Student: The target is a DUF1259 domain-containing protein from Bacillota, possibly just one domain of it: MTTICRGFLLESIKMNGTDIPPSMGVSQAINFQTEGQKAATTGDFVLTANKVNPVVRTLKEYGIAVTALRSHMLTETPRLFFMHFWAVDNPDKLAYGLRKALGLTNTIM

The starting binder is a nanobody, numbered sequentially along its chain: QVQLQESGGGTVQPGGSLKLSCSAAPEYNFHFYSRGWFRQAPGQEREFVAGIDSFTGIPYYADSVKGRFTISRDNAMNAVYLQMNSVKAEDTAVYYCAAYFLLSLRFDASNASYWGQGTQVTVSS

This is the structural model for those sequences.
Amino acid sequence: MTTICRGFLLESIKMNGTDIPPSMGVSQAINFQTEGQKAATTGDFVLTANKVNPVVRTLKEYGIAVTALRSHMLTETPRLFFMHFWAVDNPDKLAYGLRKALGLTNTIM
Amino acid sequence: QVQLQESGGGTVQPGGSLKLSCSAAPEYNFHFYSRGWFRQAPGQEREFVAGIDSFTGIPYYADSVKGRFTISRDNAMNAVYLQMNSVKAEDTAVYYCAAYFLLSLRFDASNASYWGQGTQVTVSS
């Protein structure tokens, strides 16, 4: 069973004074697939700088690997970072970890 | 395949009680999905009734049912229940179960991941 979930940042994001709407790829993206007694999950968190370390710590606590971290654009306000993740583990553990990590962000799902 | 199935609908007298169930087949693991109940009377929009957050267990109720209805869950049975007490004529509707992945802070019908087929509740003397 596969579930795709997107969450939208509540922060106002600007590129050179122009608003960047969430539809231009500034959203949390989570893919979650159950297979037997396990789930596989991958996706992106979109984070302001002060959220990067708390989210990393939470994902690591739940066995979710951070597989990439990059800046979104060279000029934007506030600065945004995309964090890629991956895990295969117990479905409840992964779902709880992702839910807790989302709770550290200013996101509406 | 139907992923959510409601049961327990029927006819009940005003002031009576009814218990609705929302279940899924064992191969669908829904106990980390938040679940909610919506209802729709003929000619009306589908409206929120009650929901339960899968991670906190906190229930939420529409003002129109608060104090009369109780939502609960049984993760072992992969089921969520709506206990309807002190029912009124205005509770007559088709009741739908909805499931939400990774929680909505609000149970908005537009954000549900899955829906059941619905079960009819009729309150009549």
């Amino acid at each position: 069973m596969t579930t795709i979930c997107r969450g939208f940042l509540l922060e106002s994001i600007k590129m050179n004074g122009t608003d960047i709407p969430p539809s231009m790829g500034v959203s949390q993206a989570i893919n979650f697939q159950t297979e037997g007694q396990k789930a596989a999950t991958t996706g992106d968190f979109v984070l302001t700088a002060n959220k990067v370390n708390p989210v990393v710590r939470t994902l690591k606590e739940y066995g979710i690997a951070v597989t990439a971290l990059r800046s979104h654009m060279l000029t934007e306000t506030p600065r945004l970072f995309f964090m890629h993740f991956w895990a295969v583990d117990n479905p409840d553990k992964l779902a709880y970890g992702l839910r807790k990590a989302l709770g550290l962000t200013n996101t509406i799902m | 395949q139907v992923q959510l199935q409601e049961s327990g609908g029927g006819t009940v007298q005003p002031g009576g009680s009814l218990k609705l169930s929302c279940s899924a087949a064992p191969e669908y693991n829904f106990h980390f999905y938040s679940r909610g109940w919506f209802r729709q009377a003929p000619g009306q929009e589908r409206e929120f009734v009650a929901g339960i957050d899968s991670f906190t267990g906190i229930p939420y109720y529409a003002d129109s049912v608060k104090g009369r209805f109780t939502i609960s869950r049984d993760n072992a049975m992969n089921a969520v229940y709506l206990q309807m007490n002190s029912v009124k004529a205005e509770d007559t509707a088709v009741y739908y179960c909805a499931a939400y992945f990774l929680l909505s802070l609000r149970f908005d019908a537009s954000n549900a991941s899955y829906w059941g087929q619905g079960t009819q509740v009729t309150v009549s003397s």

Where is the site?

Tutor: It spans a helical stretch of the target from P91 to L102, strand residues including M1, T3, C5, I30 and F32, and the loop at T107 to M109. Every structure and binding change here is computed, with no measurement to confirm it.

Student: Would L105M, in CDR3, bind better or worse than the starting parent?

Tutor: Neither; it is predicted to bind about the same. Leucine has no steady contact, while methionine reaches the target's R99, L102 and M109. Hydrogen bonds to target T3 and M109 disappear elsewhere and another to M109 forms, so gains and losses may cancel. The parent stays.

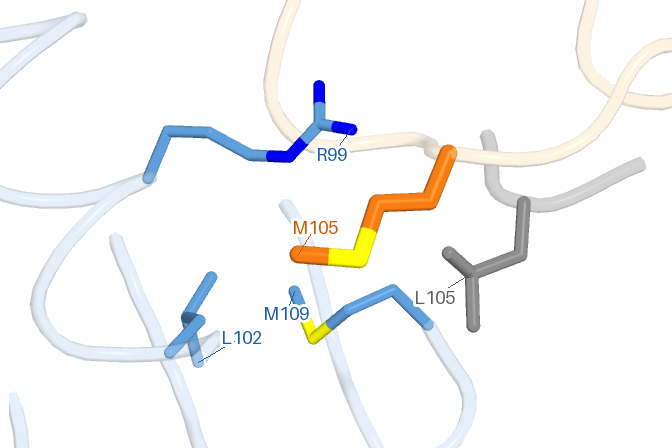
L105M near target R99, L102 and M109, with the old binder laid onto the new pose; the old side chain is gray, the new orange and the target's residues blue. Only one of the repeated predictions is pictured each time, with dashes for its possible hydrogen bonds; some don't hold up in repeat predictions, and the text doesn't count them.

Student: Would F30Y, in CDR1, lose grip on the target?

Tutor: Yes, its predicted grip loosens greatly. The phenylalanine lies against target M1, and the mutant has no reliable placement. The added hydroxyl may suit that greasy contact poorly.

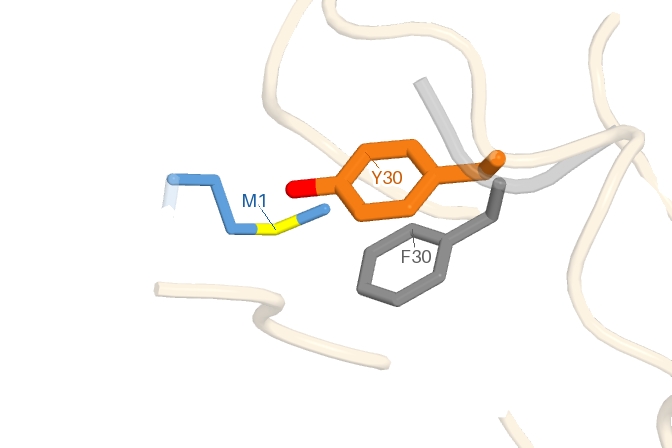
F30Y laid onto the parent's pose, with target M1.

Student: Is Y33K, also in CDR1, deleterious?

Tutor: Yes, severely so in the prediction. The tyrosine hydrogen-bonds to target T3, and the mutant's position is uncertain. That bond also vanishes in L105M without net harm, so losing the ring or adding a charge may matter more.

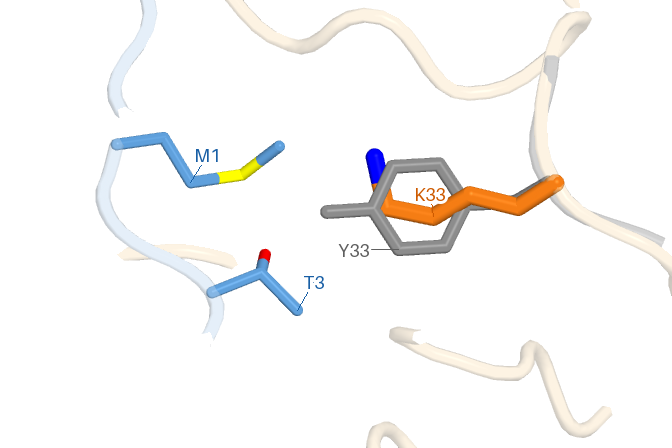
Y33K laid onto the parent's pose, with target M1 and T3.

Student: Does Y28I, in the same loop, strengthen binding?

Tutor: No, predicted binding gets weaker. The tyrosine rests on target M1, which a shorter, branched isoleucine may cover less well, though no dependable structure shows this.

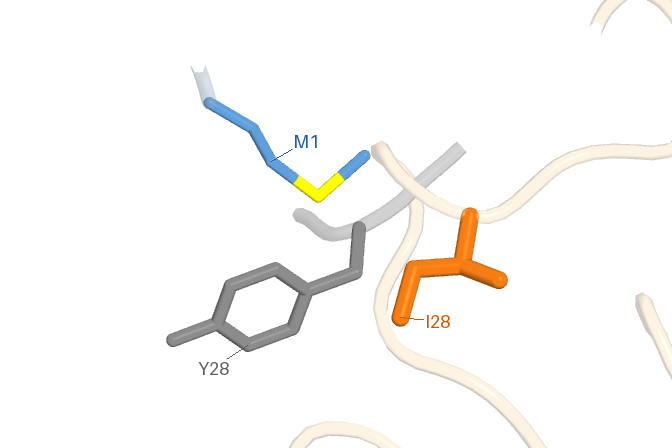
Y28I laid onto the parent's pose, with target M1.

Student: Would you expect H31S in CDR1 with F55L in CDR2 to help engagement?

Tutor: No, the pair should hinder it. The histidine touches and hydrogen-bonds to target D92, and the phenylalanine covers target A95, Y96 and R99. Both replacements are smaller and could lose contact, but the pose is unresolved and neither can be blamed alone.

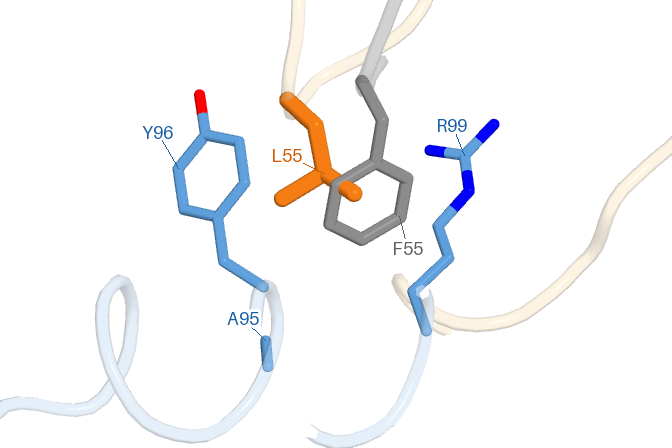
F55L with target A95, Y96 and R99.

Student: How would L102R, in CDR3, compare with the parent?

Tutor: It is predicted to bind far worse, with no settled pose. The leucine nestles among the target's I30, L98, R99 and L102. Arginine would probably push a positive charge into a mostly nonpolar patch, beside another arginine.

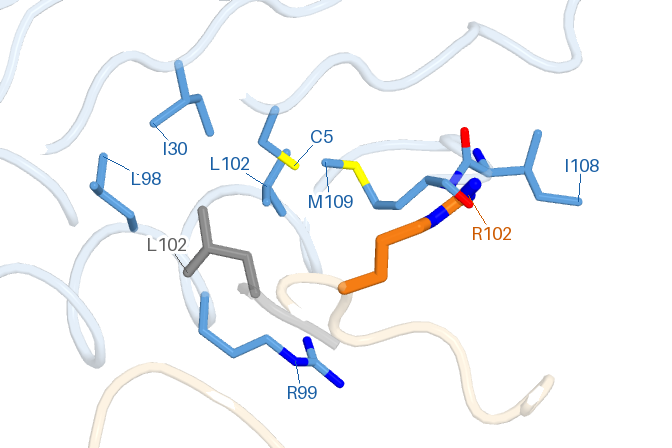
L102R laid onto the parent's pose, with target residues including I30, L98, R99 and L102.

Student: Would F32Y, in CDR1, loosen the hold?

Tutor: Yes, the modelled hold loosens. The binder's ring sits against the target's F32, P91, D92 and A95. The mutant cannot be placed confidently, but a hydroxyl may be too long or too polar there.

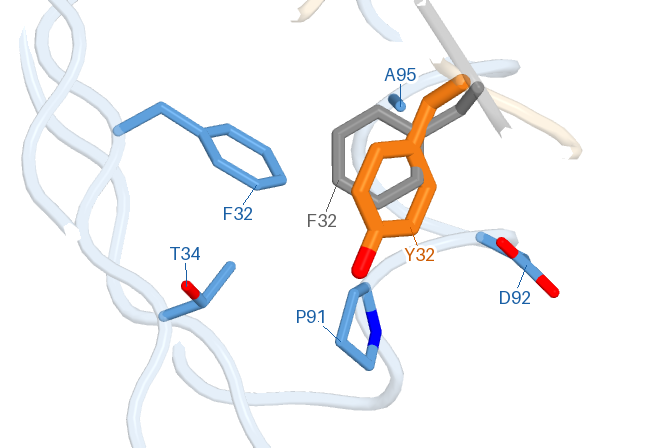
F32Y with target F32, T34, P91, D92 and A95.

Student: Is L102M harmful to binding?

Tutor: Yes, it is predicted to be harmful, though less than arginine, and again its pose is uncertain. Methionine stays nonpolar, so leucine's branched shape may better fit the patch around target I30 and L98.

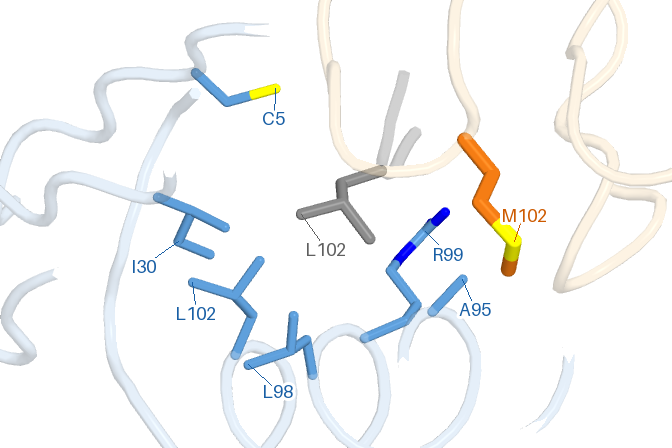
L102M with target residues including I30, L98, R99 and L102.

Student: Does Y114F, in CDR3, make binding stronger?

Tutor: Yes, predicted binding is much stronger, and this becomes the parent. Either ring touches target M1. Elsewhere, the backbone of binder H31 gains hydrogen bonds to target D92 and Y96, and that of binder F32 to D92, while bonds to target T3 and M109 go. Removing the hydroxyl may let the binder settle differently; the local contact does not explain the gain.

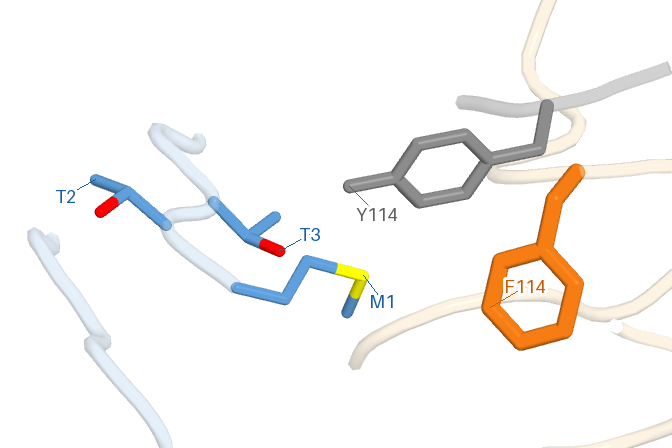
Y114F with target M1, T2 and T3.

Student: Should F32I in CDR1 with S104W in CDR3 help the binder engage?

Tutor: Yes, they should help, and both are carried forward. The pose shifts. Isoleucine keeps target P91, D92 and A95 but gives up target F32, Y96 and the backbone bond to D92. Tryptophan keeps serine's contact with target M109 and adds C5, plausibly burying more nonpolar surface. Binder N29 now hydrogen-bonds to D92, while binder Y28 and F30 lose contacts. Neither substitution can take the credit alone.

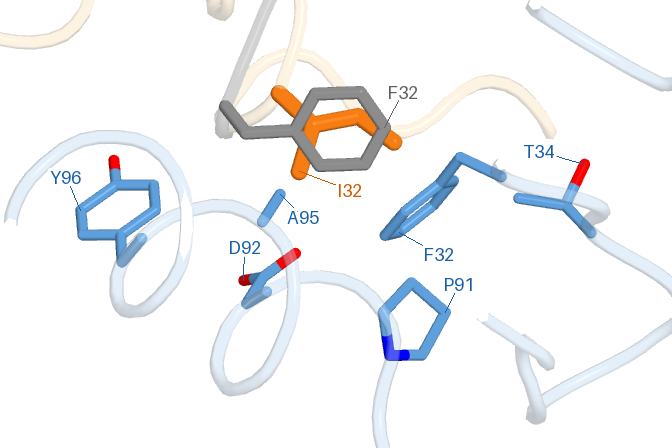
F32I with target residues including F32, P91, D92 and A95.

Student: Would L105Y bind better or worse than this parent?

Tutor: Far worse, by prediction. Leucine now lies against target R99 and M109, whereas tyrosine only grazes T107 and I108. The rigid ring probably cannot fit leucine's space.

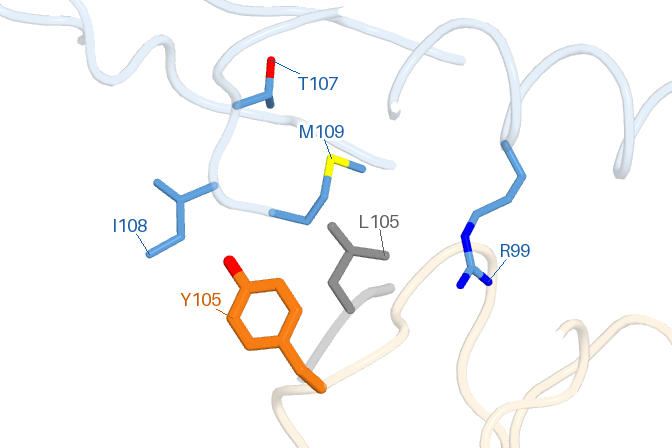
L105Y with target R99, T107, I108 and M109.

Student: Would F101Y, in CDR3, cost any grip?

Tutor: Yes, the predicted grip is far looser, with no trustworthy pose. The phenylalanine sits among the target's T3, C5, F32 and A95, where a buried hydroxyl might find neither room nor a partner.

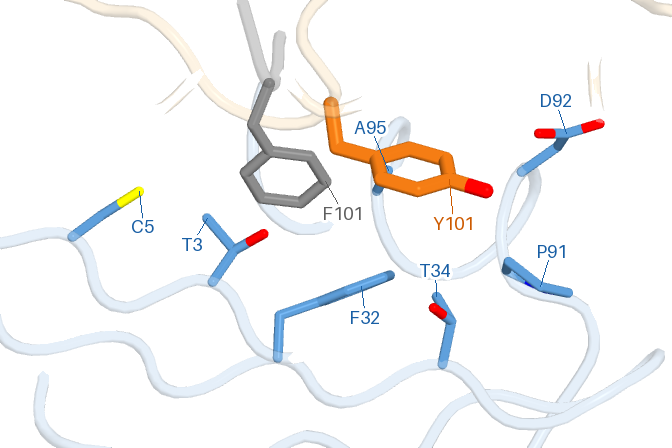
F101Y with target residues including T3, C5, F32 and A95.

Student: Is Y33R together with F55L deleterious?

Tutor: Yes, the pair is predicted to be very deleterious. In this parent the tyrosine only brushes target M1, while the phenylalanine covers target Y96, R99 and K100. The mutant's placement is unclear. Both substitutions resemble or repeat earlier setbacks, but their shares cannot be separated.

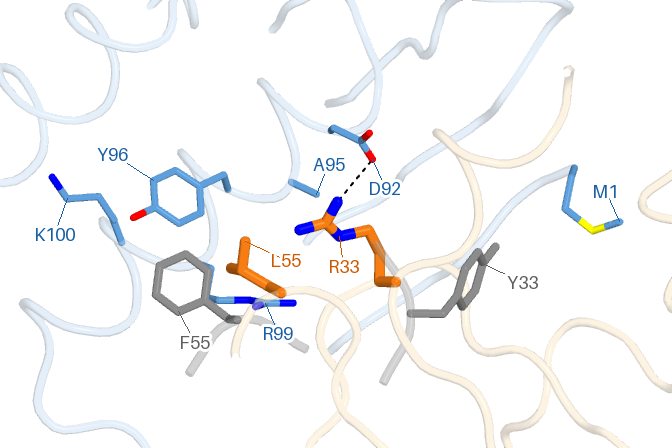
F55L and Y33R with target residues including M1, Y96, R99 and K100.

Student: Does H31Y with L103D, in CDR3, strengthen binding?

Tutor: No, predicted binding is much weaker, with no clear pose. The histidine's backbone bonds to target Y96. Binder L103 now occupies the patch of target I30, L98, R99 and L102 that binder L102 fills in the starting design. Burying aspartate there is a likely cost, although H31Y may contribute.

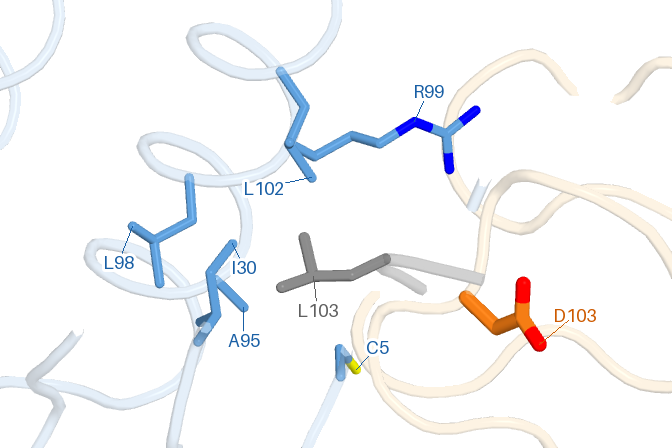
L103D laid onto the parent's pose, with target residues including I30, L98, R99 and L102.

Student: Would you expect L102I to aid engagement?

Tutor: No, predicted engagement seems unaffected, so leucine stays. Isoleucine keeps the contacts with target A95 and Y96 and the backbone bond to R99, losing only the packing against R99. This position now lies along the helix, where a different branching seems tolerated.

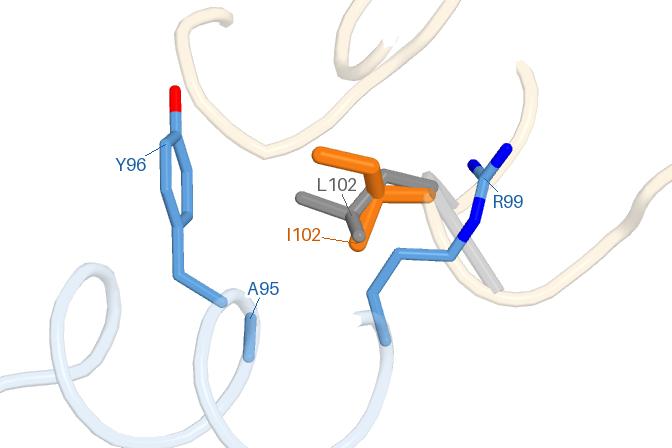
L102I with target A95, Y96 and R99.

Student: Would L105M bind better or worse on the current parent?

Tutor: Better, in the prediction, and it is kept. Methionine retains leucine's contacts with target R99 and M109 and adds target L102, plausibly because its flexible chain reaches where leucine and tyrosine do not. The same substitution is neutral on the starting design, so its value seems to depend on its surroundings.

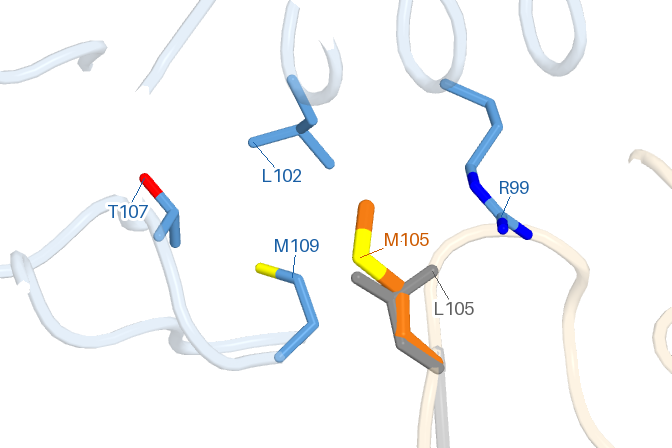
L105M with target R99, L102, T107 and M109.

Student: Which design is best overall?

Tutor: The one carrying F32I, S104W, L105M and Y114F, predicted to bind far better than the start, with a confidently modelled interface: QVQLQESGGGTVQPGGSLKLSCSAAPEYNFHIYSRGWFRQAPGQEREFVAGIDSFTGIPYYADSVKGRFTISRDNAMNAVYLQMNSVKAEDTAVYYCAAYFLLWMRFDASNASFWGQGTQVTVSS

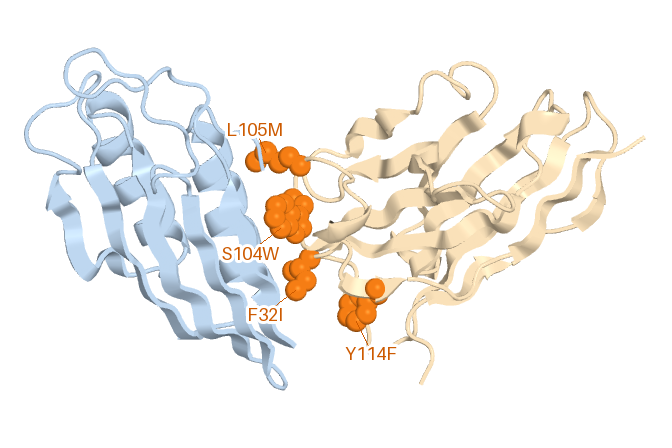
The final complex, with the target pale blue, the binder pale orange and the side chains that differ from the start as orange spheres.

Student: What does this target want from a binder?

Tutor: The predictions favor a nonpolar run in CDR3. Binder F101 sets a plain aromatic ring against target C5 and F32, leucine or isoleucine at 102 lies along the helix, and L103 fills the patch by target I30 and L98. Bulky W104 and flexible M105 cover target M109. Outside that run, binder I32 meets target P91 and A95, F55 covers Y96 to K100, and F114 rests on M1. Polar contacts complete the interface: binder N29 with target D92, D53 in a salt bridge with R99, and R106 with the backbone of M109.

The predictions disfavor added hydroxyls at binder positions 30, 32 and 101, tyrosine at 105 or 114, isoleucine at 28, lysine at 33, and charges in the patch by target I30 and L98. Shrinking binder F55 also looks risky, though it appears only in paired substitutions.